Side-chain swaps in a minibinder against a flavohemoprotein

The target is the FAD-binding FR-type domain of Bacillus cereus flavohemoprotein.

Target sequence: KDFRNFVVVKKVKESDVITSFYLKPEDGGKVSSFIPGQYVTVQINIEGETYTHNRQYSLSDAPGKEYYRISVKKEKGVDTPDGKVSNYLHDHVKEGDMLPVSAPAGDFVLN

Starting binder: QRRLIGAVAVRFNDNGKTAFMELLRDRKTGELFVKPLDINAKDKEPKPVEILAAAANAATVRFEGREVTIIKINSD

Predicted starting complex, target first:
Amino acid sequence: KDFRNFVVVKKVKESDVITSFYLKPEDGGKVSSFIPGQYVTVQINIEGETYTHNRQYSLSDAPGKEYYRISVKKEKGVDTPDGKVSNYLHDHVKEGDMLPVSAPAGDFVLN
Amino acid sequence: QRRLIGAVAVRFNDNGKTAFMELLRDRKTGELFVKPLDINAKDKEPKPVEILAAAANAATVRFEGREVTIIKINSD
């Protein structure tokens, strides 16, 4: 599975717990098409750690744009280390930063 | 009694704007509701949504007379 470098071109606080990240390919190329409800895998390297975190985030904007938007809910007070990545994205990832991002995948159905 | 399903992006097809909300389901009737996550929202009451079409990856619903797409937001 290949990751492509994306730049965070816009960061928007949507609520107390949700922040959106607008991502464009670093190489200036087009993004792959997707179906609403699909997700991308984002690779996160936290400074001071030797291992890479991979997390899946739904694509929250419409298909057909020249960017992807992911919207990340901040996990606070949870029992697992998984909240570490969502908090890192909220607190430390800025406009201009680069993140490796996979092609869209998956399906998601409301129950 | 309504159960919280999770956070969702509600994309308004007519103008392309997105609102971020909590999706709720009434445990007895199965009816779905959305409630704004923005604490500054003018009206914070849960409002019903009506399923128009459901697919493996998305749902189209009627919300306040508008056709919208609902996308579940991952928490991690």

All structures and binding effects here are computed predictions that experiments would have to confirm.

Q: Does combining Ile70Leu, Ile73Thr, Asn74Val and Asp76Tyr in the binder improve or worsen binding?

A: It greatly worsens predicted binding, so the starting binder remains the parent sequence. Valine cannot make Asn74's side-chain hydrogen bonds to target Ser58, and tyrosine lacks the charge that pairs Asp76 with target Arg55. The variant cannot be placed reliably, however, and no single swap can be blamed.

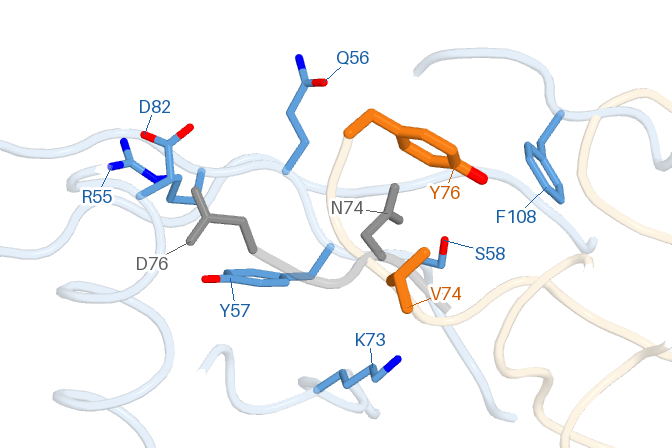
Asp76Tyr and Asn74Val overlaid on the parent's pose near target Arg55, Ser58 and Asp82, with old side chains gray, new ones orange and target residues blue. Only one of the repeated predictions is pictured each time, with dashes for its possible hydrogen bonds; the text follows the consensus of the predictions, so the two can differ.

Q: Is Arg11Phe with Asn57Ser positive, negative or null for affinity?

A: Null, by prediction, and neither is kept. Phe11 gives up arginine's packing against target Asp61 and Ala62, and Ser57 only grazes target Gly37, where asparagine rests. Those contacts seem dispensable in this setting.

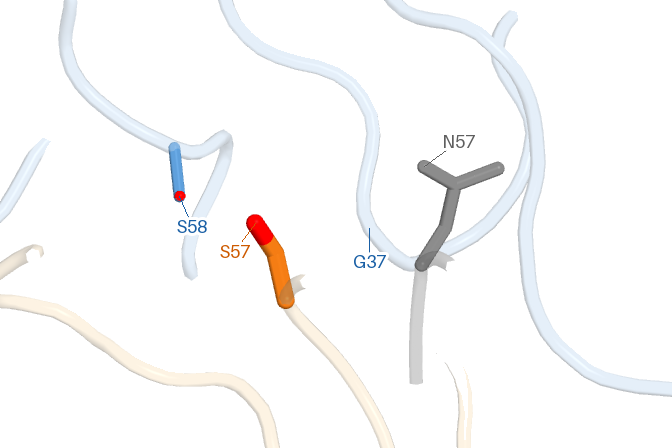
Asn57Ser near target Gly37 and Ser58.

Q: Is Ser75Asn deleterious to binding?

A: No, it is predicted to be neutral, and serine stays. This binder loop position loses its hydrogen bond to target Glu75, which suggests the bond contributes little.

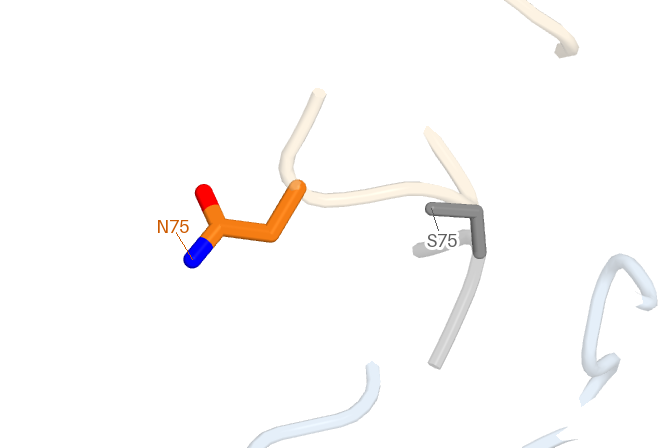
Ser75Asn, with no target residue close enough to show.

Q: How does Ile71Val alter the interaction with the target?

A: It leaves the modelled interaction about the same and is not adopted. The binder's Ile71 lies against target Ser60, while the shorter valine only brushes target Gly37, Ser58 and Leu59. This strand position apparently tolerates trimming.

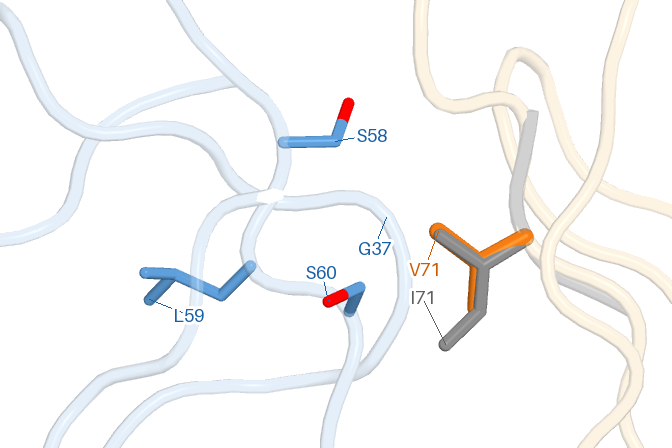
Ile71Val near target Gly37, Ser58, Leu59 and Ser60.

Q: Can you tell me whether Ile73Thr improves or worsens binding?

A: It worsens predicted binding, so isoleucine stays. Threonine still meets target Ser71 and adds target Ile18, and new hydrogen bonds appear elsewhere, so the contacts alone do not explain the decline. This loop position may need isoleucine's particular nonpolar shape.

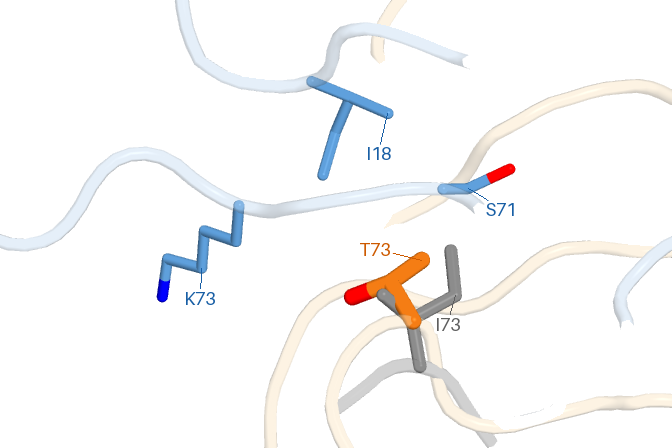
Ile73Thr near target Ile18, Ser71 and Lys73.

Q: How would you rate Ala56Leu for affinity: positive, negative or null?

A: Most likely null, as computed, and it is set aside. Alanine in this binder loop hardly reaches the target, whereas leucine settles against target Ile35, Gly37, Gly106, Asp107 and Phe108. More contact does not necessarily make a better design.

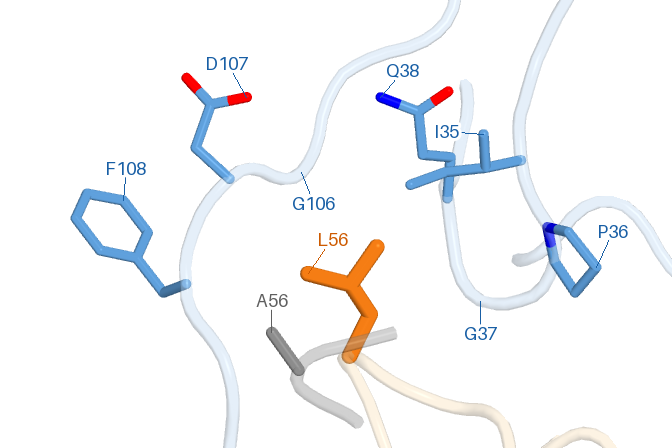
Ala56Leu near target Ile35, Gly37, Asp107 and Phe108.

Q: Is the combination of Phe20Val, Asn57Ala, Ile70Lys and Asp76Pro deleterious?

A: Yes, it is predicted to be highly deleterious and is dropped. No dependable bound structure emerges. The binder's Phe20 covers target Glu14, Ile18 and Ser71, a patch valine is probably too small to span, but the other swaps could also be responsible.

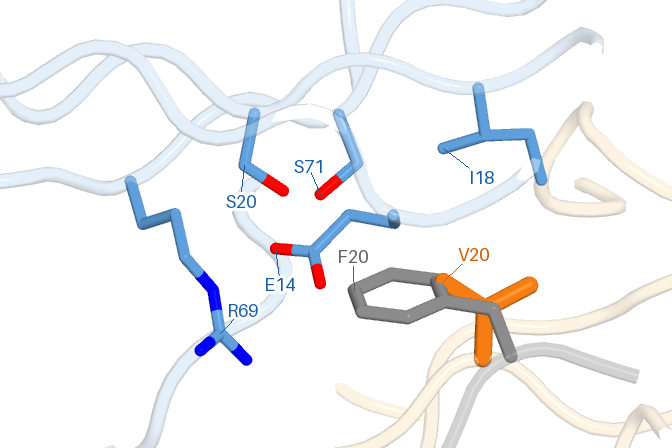
Phe20Val overlaid on the parent's pose near target Glu14, Ile18 and Ser71.

Q: What do Ala55Ser and Ile70Met together do to the interaction?

A: They leave it essentially unaltered in the prediction, and the parent sequence stands. Binder residue 55 only skims target Val109 in either form, and residue 70 has no steady target contact before or after.

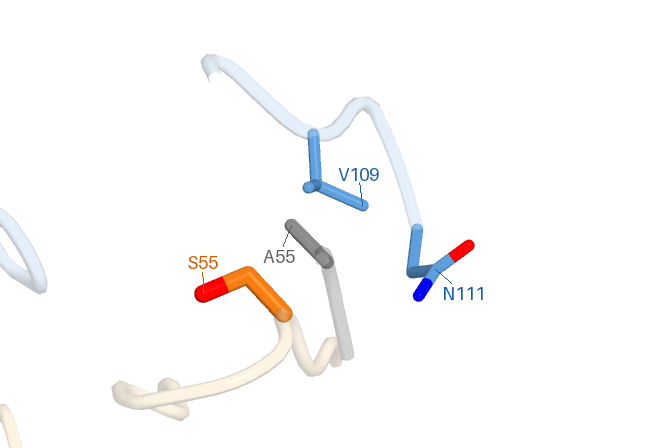
Ala55Ser near target Val109 and Asn111.

Q: Do Phe20Tyr, Arg25Met, Ile39Ala and Asp76Asn together improve or worsen binding?

A: They sharply worsen predicted binding and are discarded. Tyrosine adds a hydroxyl to the ring that rests on target Ile18, and Asn76 cannot form the salt bridge to target Arg55. The binder's Arg25 and Ile39 have only marginal contacts to lose. Without a trustworthy structure for the variant, the cause stays open.

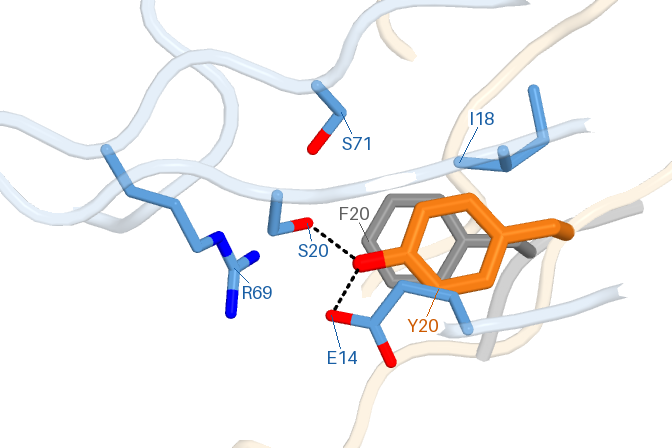
Phe20Tyr near target Glu14, Ile18 and Ser71.

Q: Is Thr18Gln with Asp38Thr positive, negative or null for affinity?

A: Strongly positive, by prediction, and this variant becomes the parent sequence. Thr18 hydrogen-bonds to target Arg69, and the longer glutamine reaches target Asp61 as well. Binder residue 38 only grazes target Glu14, but removing its negative charge may ease repulsion there. Either swap could supply the gain.

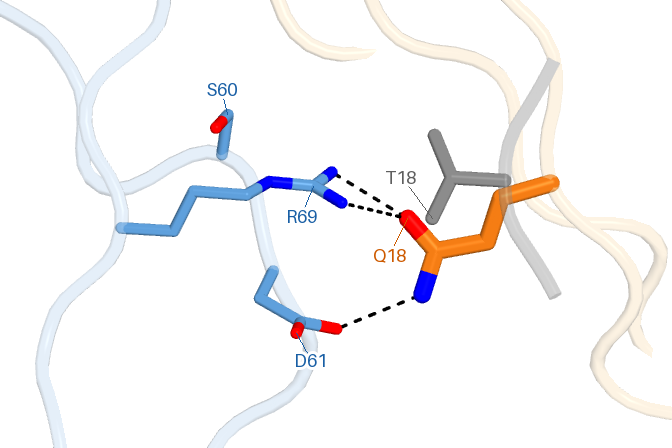
Thr18Gln near target Ser60, Asp61 and Arg69.

Q: Is Ile73His deleterious to binding?

A: Yes, severely so in the prediction, and it is rejected. The binder's Ile73 nestles against target Ile18 and Ser71, with a backbone hydrogen bond to target Ser58. The histidine variant finds no reliable placement, perhaps because a flat, polar ring fits this spot poorly.

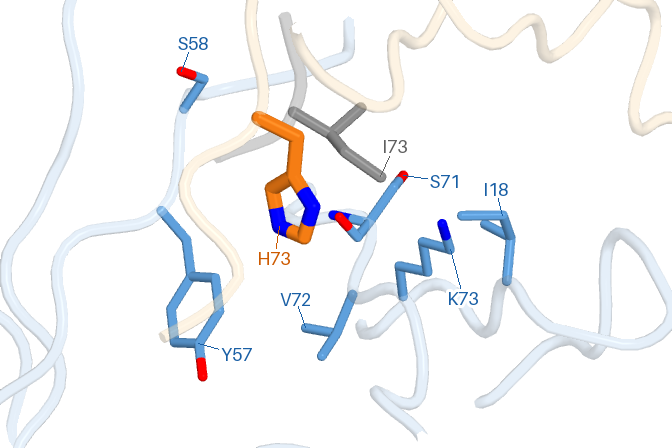
Ile73His near target Ile18, Ser58 and Ser71.

Q: How do Thr38Asp and Asn57Ser together alter the interaction?

A: The modelled interaction is greatly diminished, and neither is kept. Ser57 still touches target Gly37 but loses asparagine's hydrogen bond to its backbone, while Asp38 returns a negative charge near target Glu14. Asn57Ser also appears in an earlier neutral variant, which casts suspicion on the charge without isolating it.

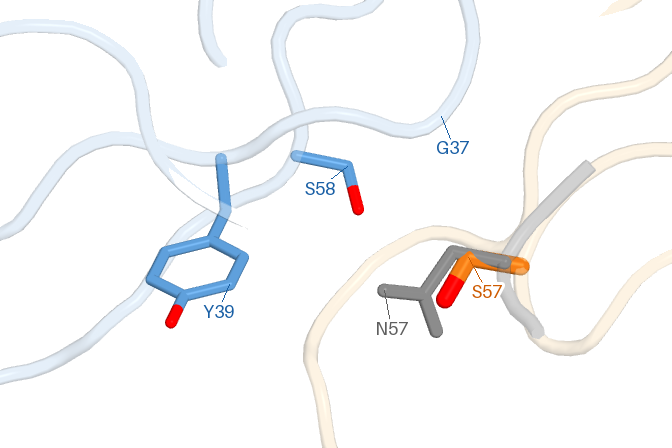
Asn57Ser near target Gly37, Tyr39 and Ser58.

Q: Can you tell me whether Asn74Gln improves or worsens binding?

A: It improves predicted binding and joins the parent sequence. Both amides sit loosely beside target Tyr57 and Ser58, with glutamine also brushing target Gln56. Extra reach may help, but such faint contacts do not explain the gain.

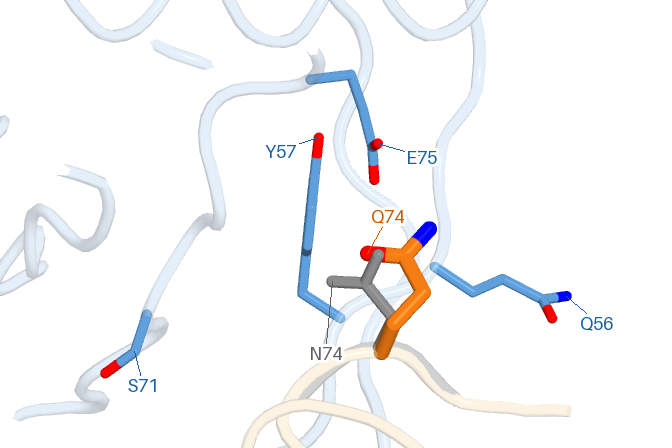
Asn74Gln near target Gln56, Tyr57, Ser71 and Glu75.

Q: How would you rate Ile71Met with Ile73Val for affinity?

A: Strongly negative, as computed, so both isoleucines stay. Binder residue 71 shifts from target Pro36 to Ser60, while Val73 retains target Ile18 and Ser71 and adds target Lys73. The contacts give no clear cause, though the result fits a narrow preference for isoleucine at binder position 73.

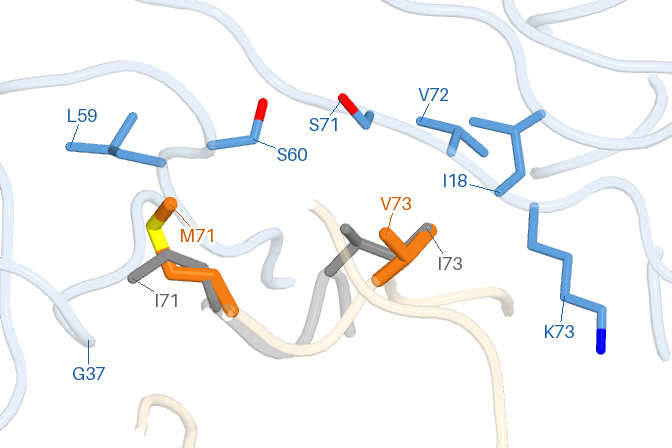
Ile73Val and Ile71Met near target Ile18, Ser60, Ser71 and Lys73.

Q: Is Ala7Pro with Leu37Ile deleterious to binding?

A: Yes, the predicted loss is large, and the pair is dropped. Light contacts become closer ones, with Pro7 against target Lys73 and Ile37 against target Val17, Ile18 and Lys73, but the binder's Ile39 leaves target Glu14. Proline lacks a backbone amide hydrogen and may disturb the binder's first strand.

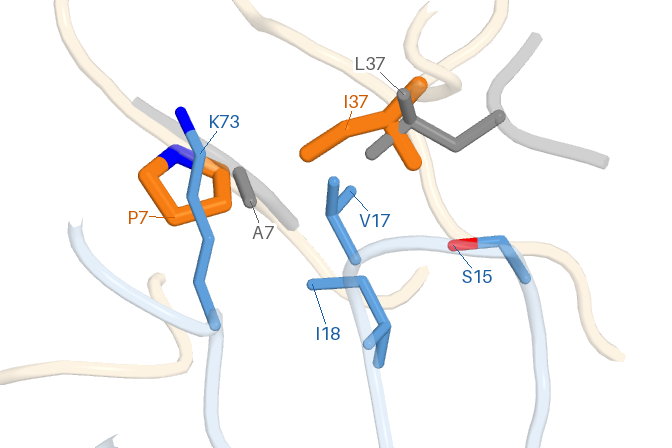
Leu37Ile and Ala7Pro near target Ser15, Val17, Ile18 and Lys73.

Q: How does Arg11Leu alter the interaction?

A: The predicted interaction is diminished, and the swap is not kept. Leucine adds target Asp61 to arginine's contact with target Ala62, but the binder's Gln18 loses its hydrogen bond to that aspartate. A nonpolar neighbor may be poor compensation for the lost bond.

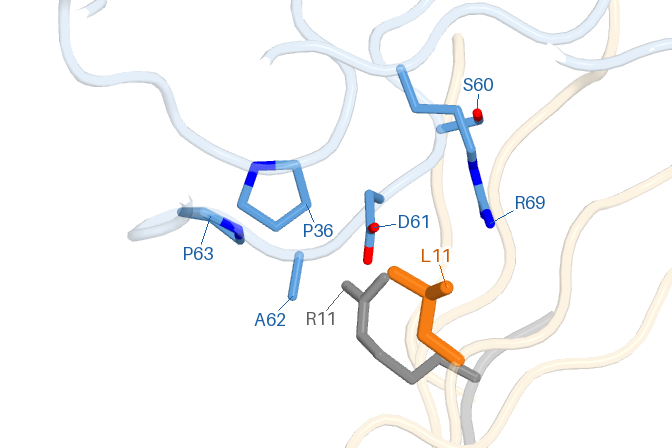
Arg11Leu near target Asp61, Ala62 and Arg69.

Q: Do Arg11Asn, Asn13Gln, Gln18Thr and Leu37Ile together improve or worsen binding?

A: They improve predicted binding, and all enter the parent sequence. Where Arg11 simply leans on target Ala62, Asn11 hydrogen-bonds to target Arg69 and the Ser60 backbone and lies against target Asp61. Thr18 keeps the bond to target Arg69 but not the one to Asp61, Ile37 rests on target Ser15, and residue 13 still has no steady contact. Asn11 plausibly takes over some of Gln18's polar role, though no swap is tested alone.

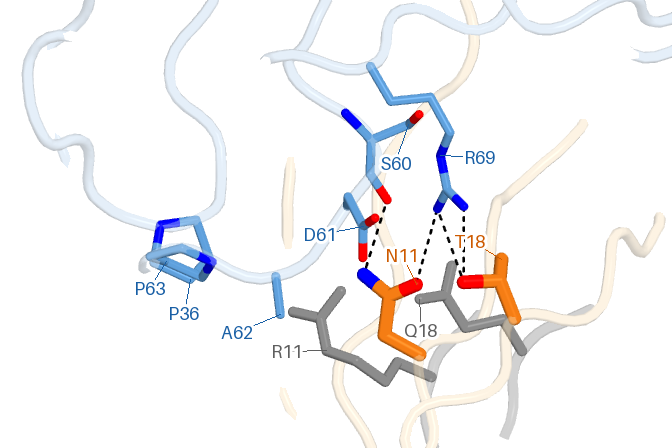
Arg11Asn and Gln18Thr near target Ser60, Asp61 and Arg69.

Q: Is Ile39Lys positive, negative or null for affinity?

A: It is expected to be null, and isoleucine stays. Lysine forms a salt bridge with target Asp16 but gives up packing along target Lys13, Glu14 and Ser15 and a backbone hydrogen bond to that glutamate. The gain and losses seem to cancel.

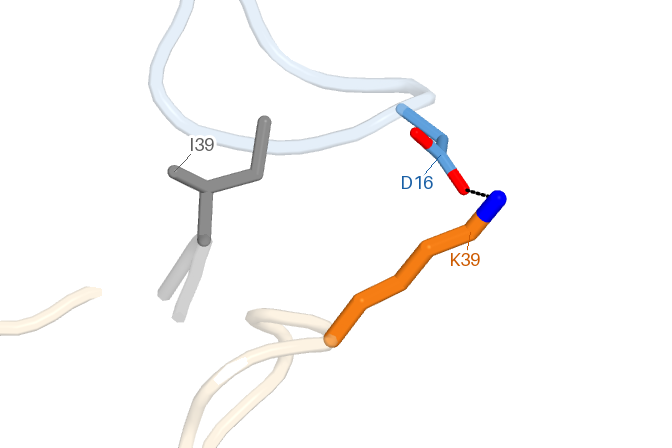
Ile39Lys near target Asp16.

The best design overall carries Arg11Asn, Asn13Gln, Leu37Ile, Asp38Thr and Asn74Gln. It is predicted to bind far better than the starting binder, with a confidently modelled interface.

Final binder: QRRLIGAVAVNFQDNGKTAFMELLRDRKTGELFVKPITINAKDKEPKPVEILAAAANAATVRFEGREVTIIKIQSD

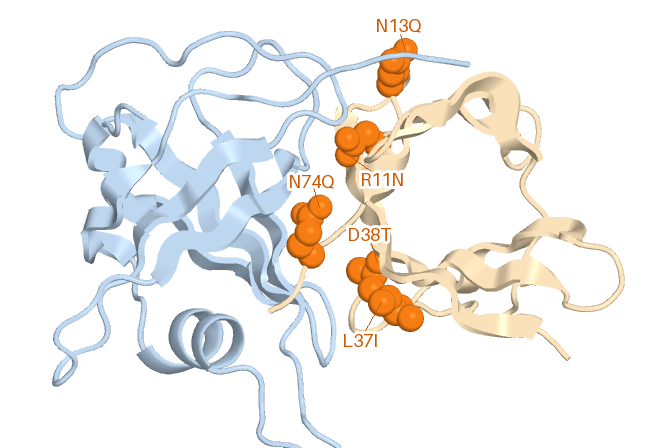
The final complex, with the target pale blue, the binder pale orange and side chains that differ from the start as orange spheres.

The predictions favor a binder with nonpolar Phe20 and Ile73 over target Ile18 and Ser71. The evidence is firmest for Ile73, since Phe20 is changed only alongside other residues. Around this patch they favor uncharged polar side chains: Asn11 with Thr18 facing target Ser60, Asp61 and Arg69, Gln74 beside target Tyr57 and Ser58, Asn57 at target Gly37, and Thr38 near target Glu14. The binder's Ile37 and Ile39 line the target's Lys13 to Ser15 stretch, Ile71 meets target Pro36 and Ser60, and binder alanines 53 to 55 lie along the target's C-terminal end.

The predictions argue against replacing the binder's Ile73 or putting leucine at position 11 and, less certainly, against altering Phe20, an acid at 38 or a proline at 7. Extra bulk at binder position 56 and a salt bridge from position 39 bring no predicted benefit.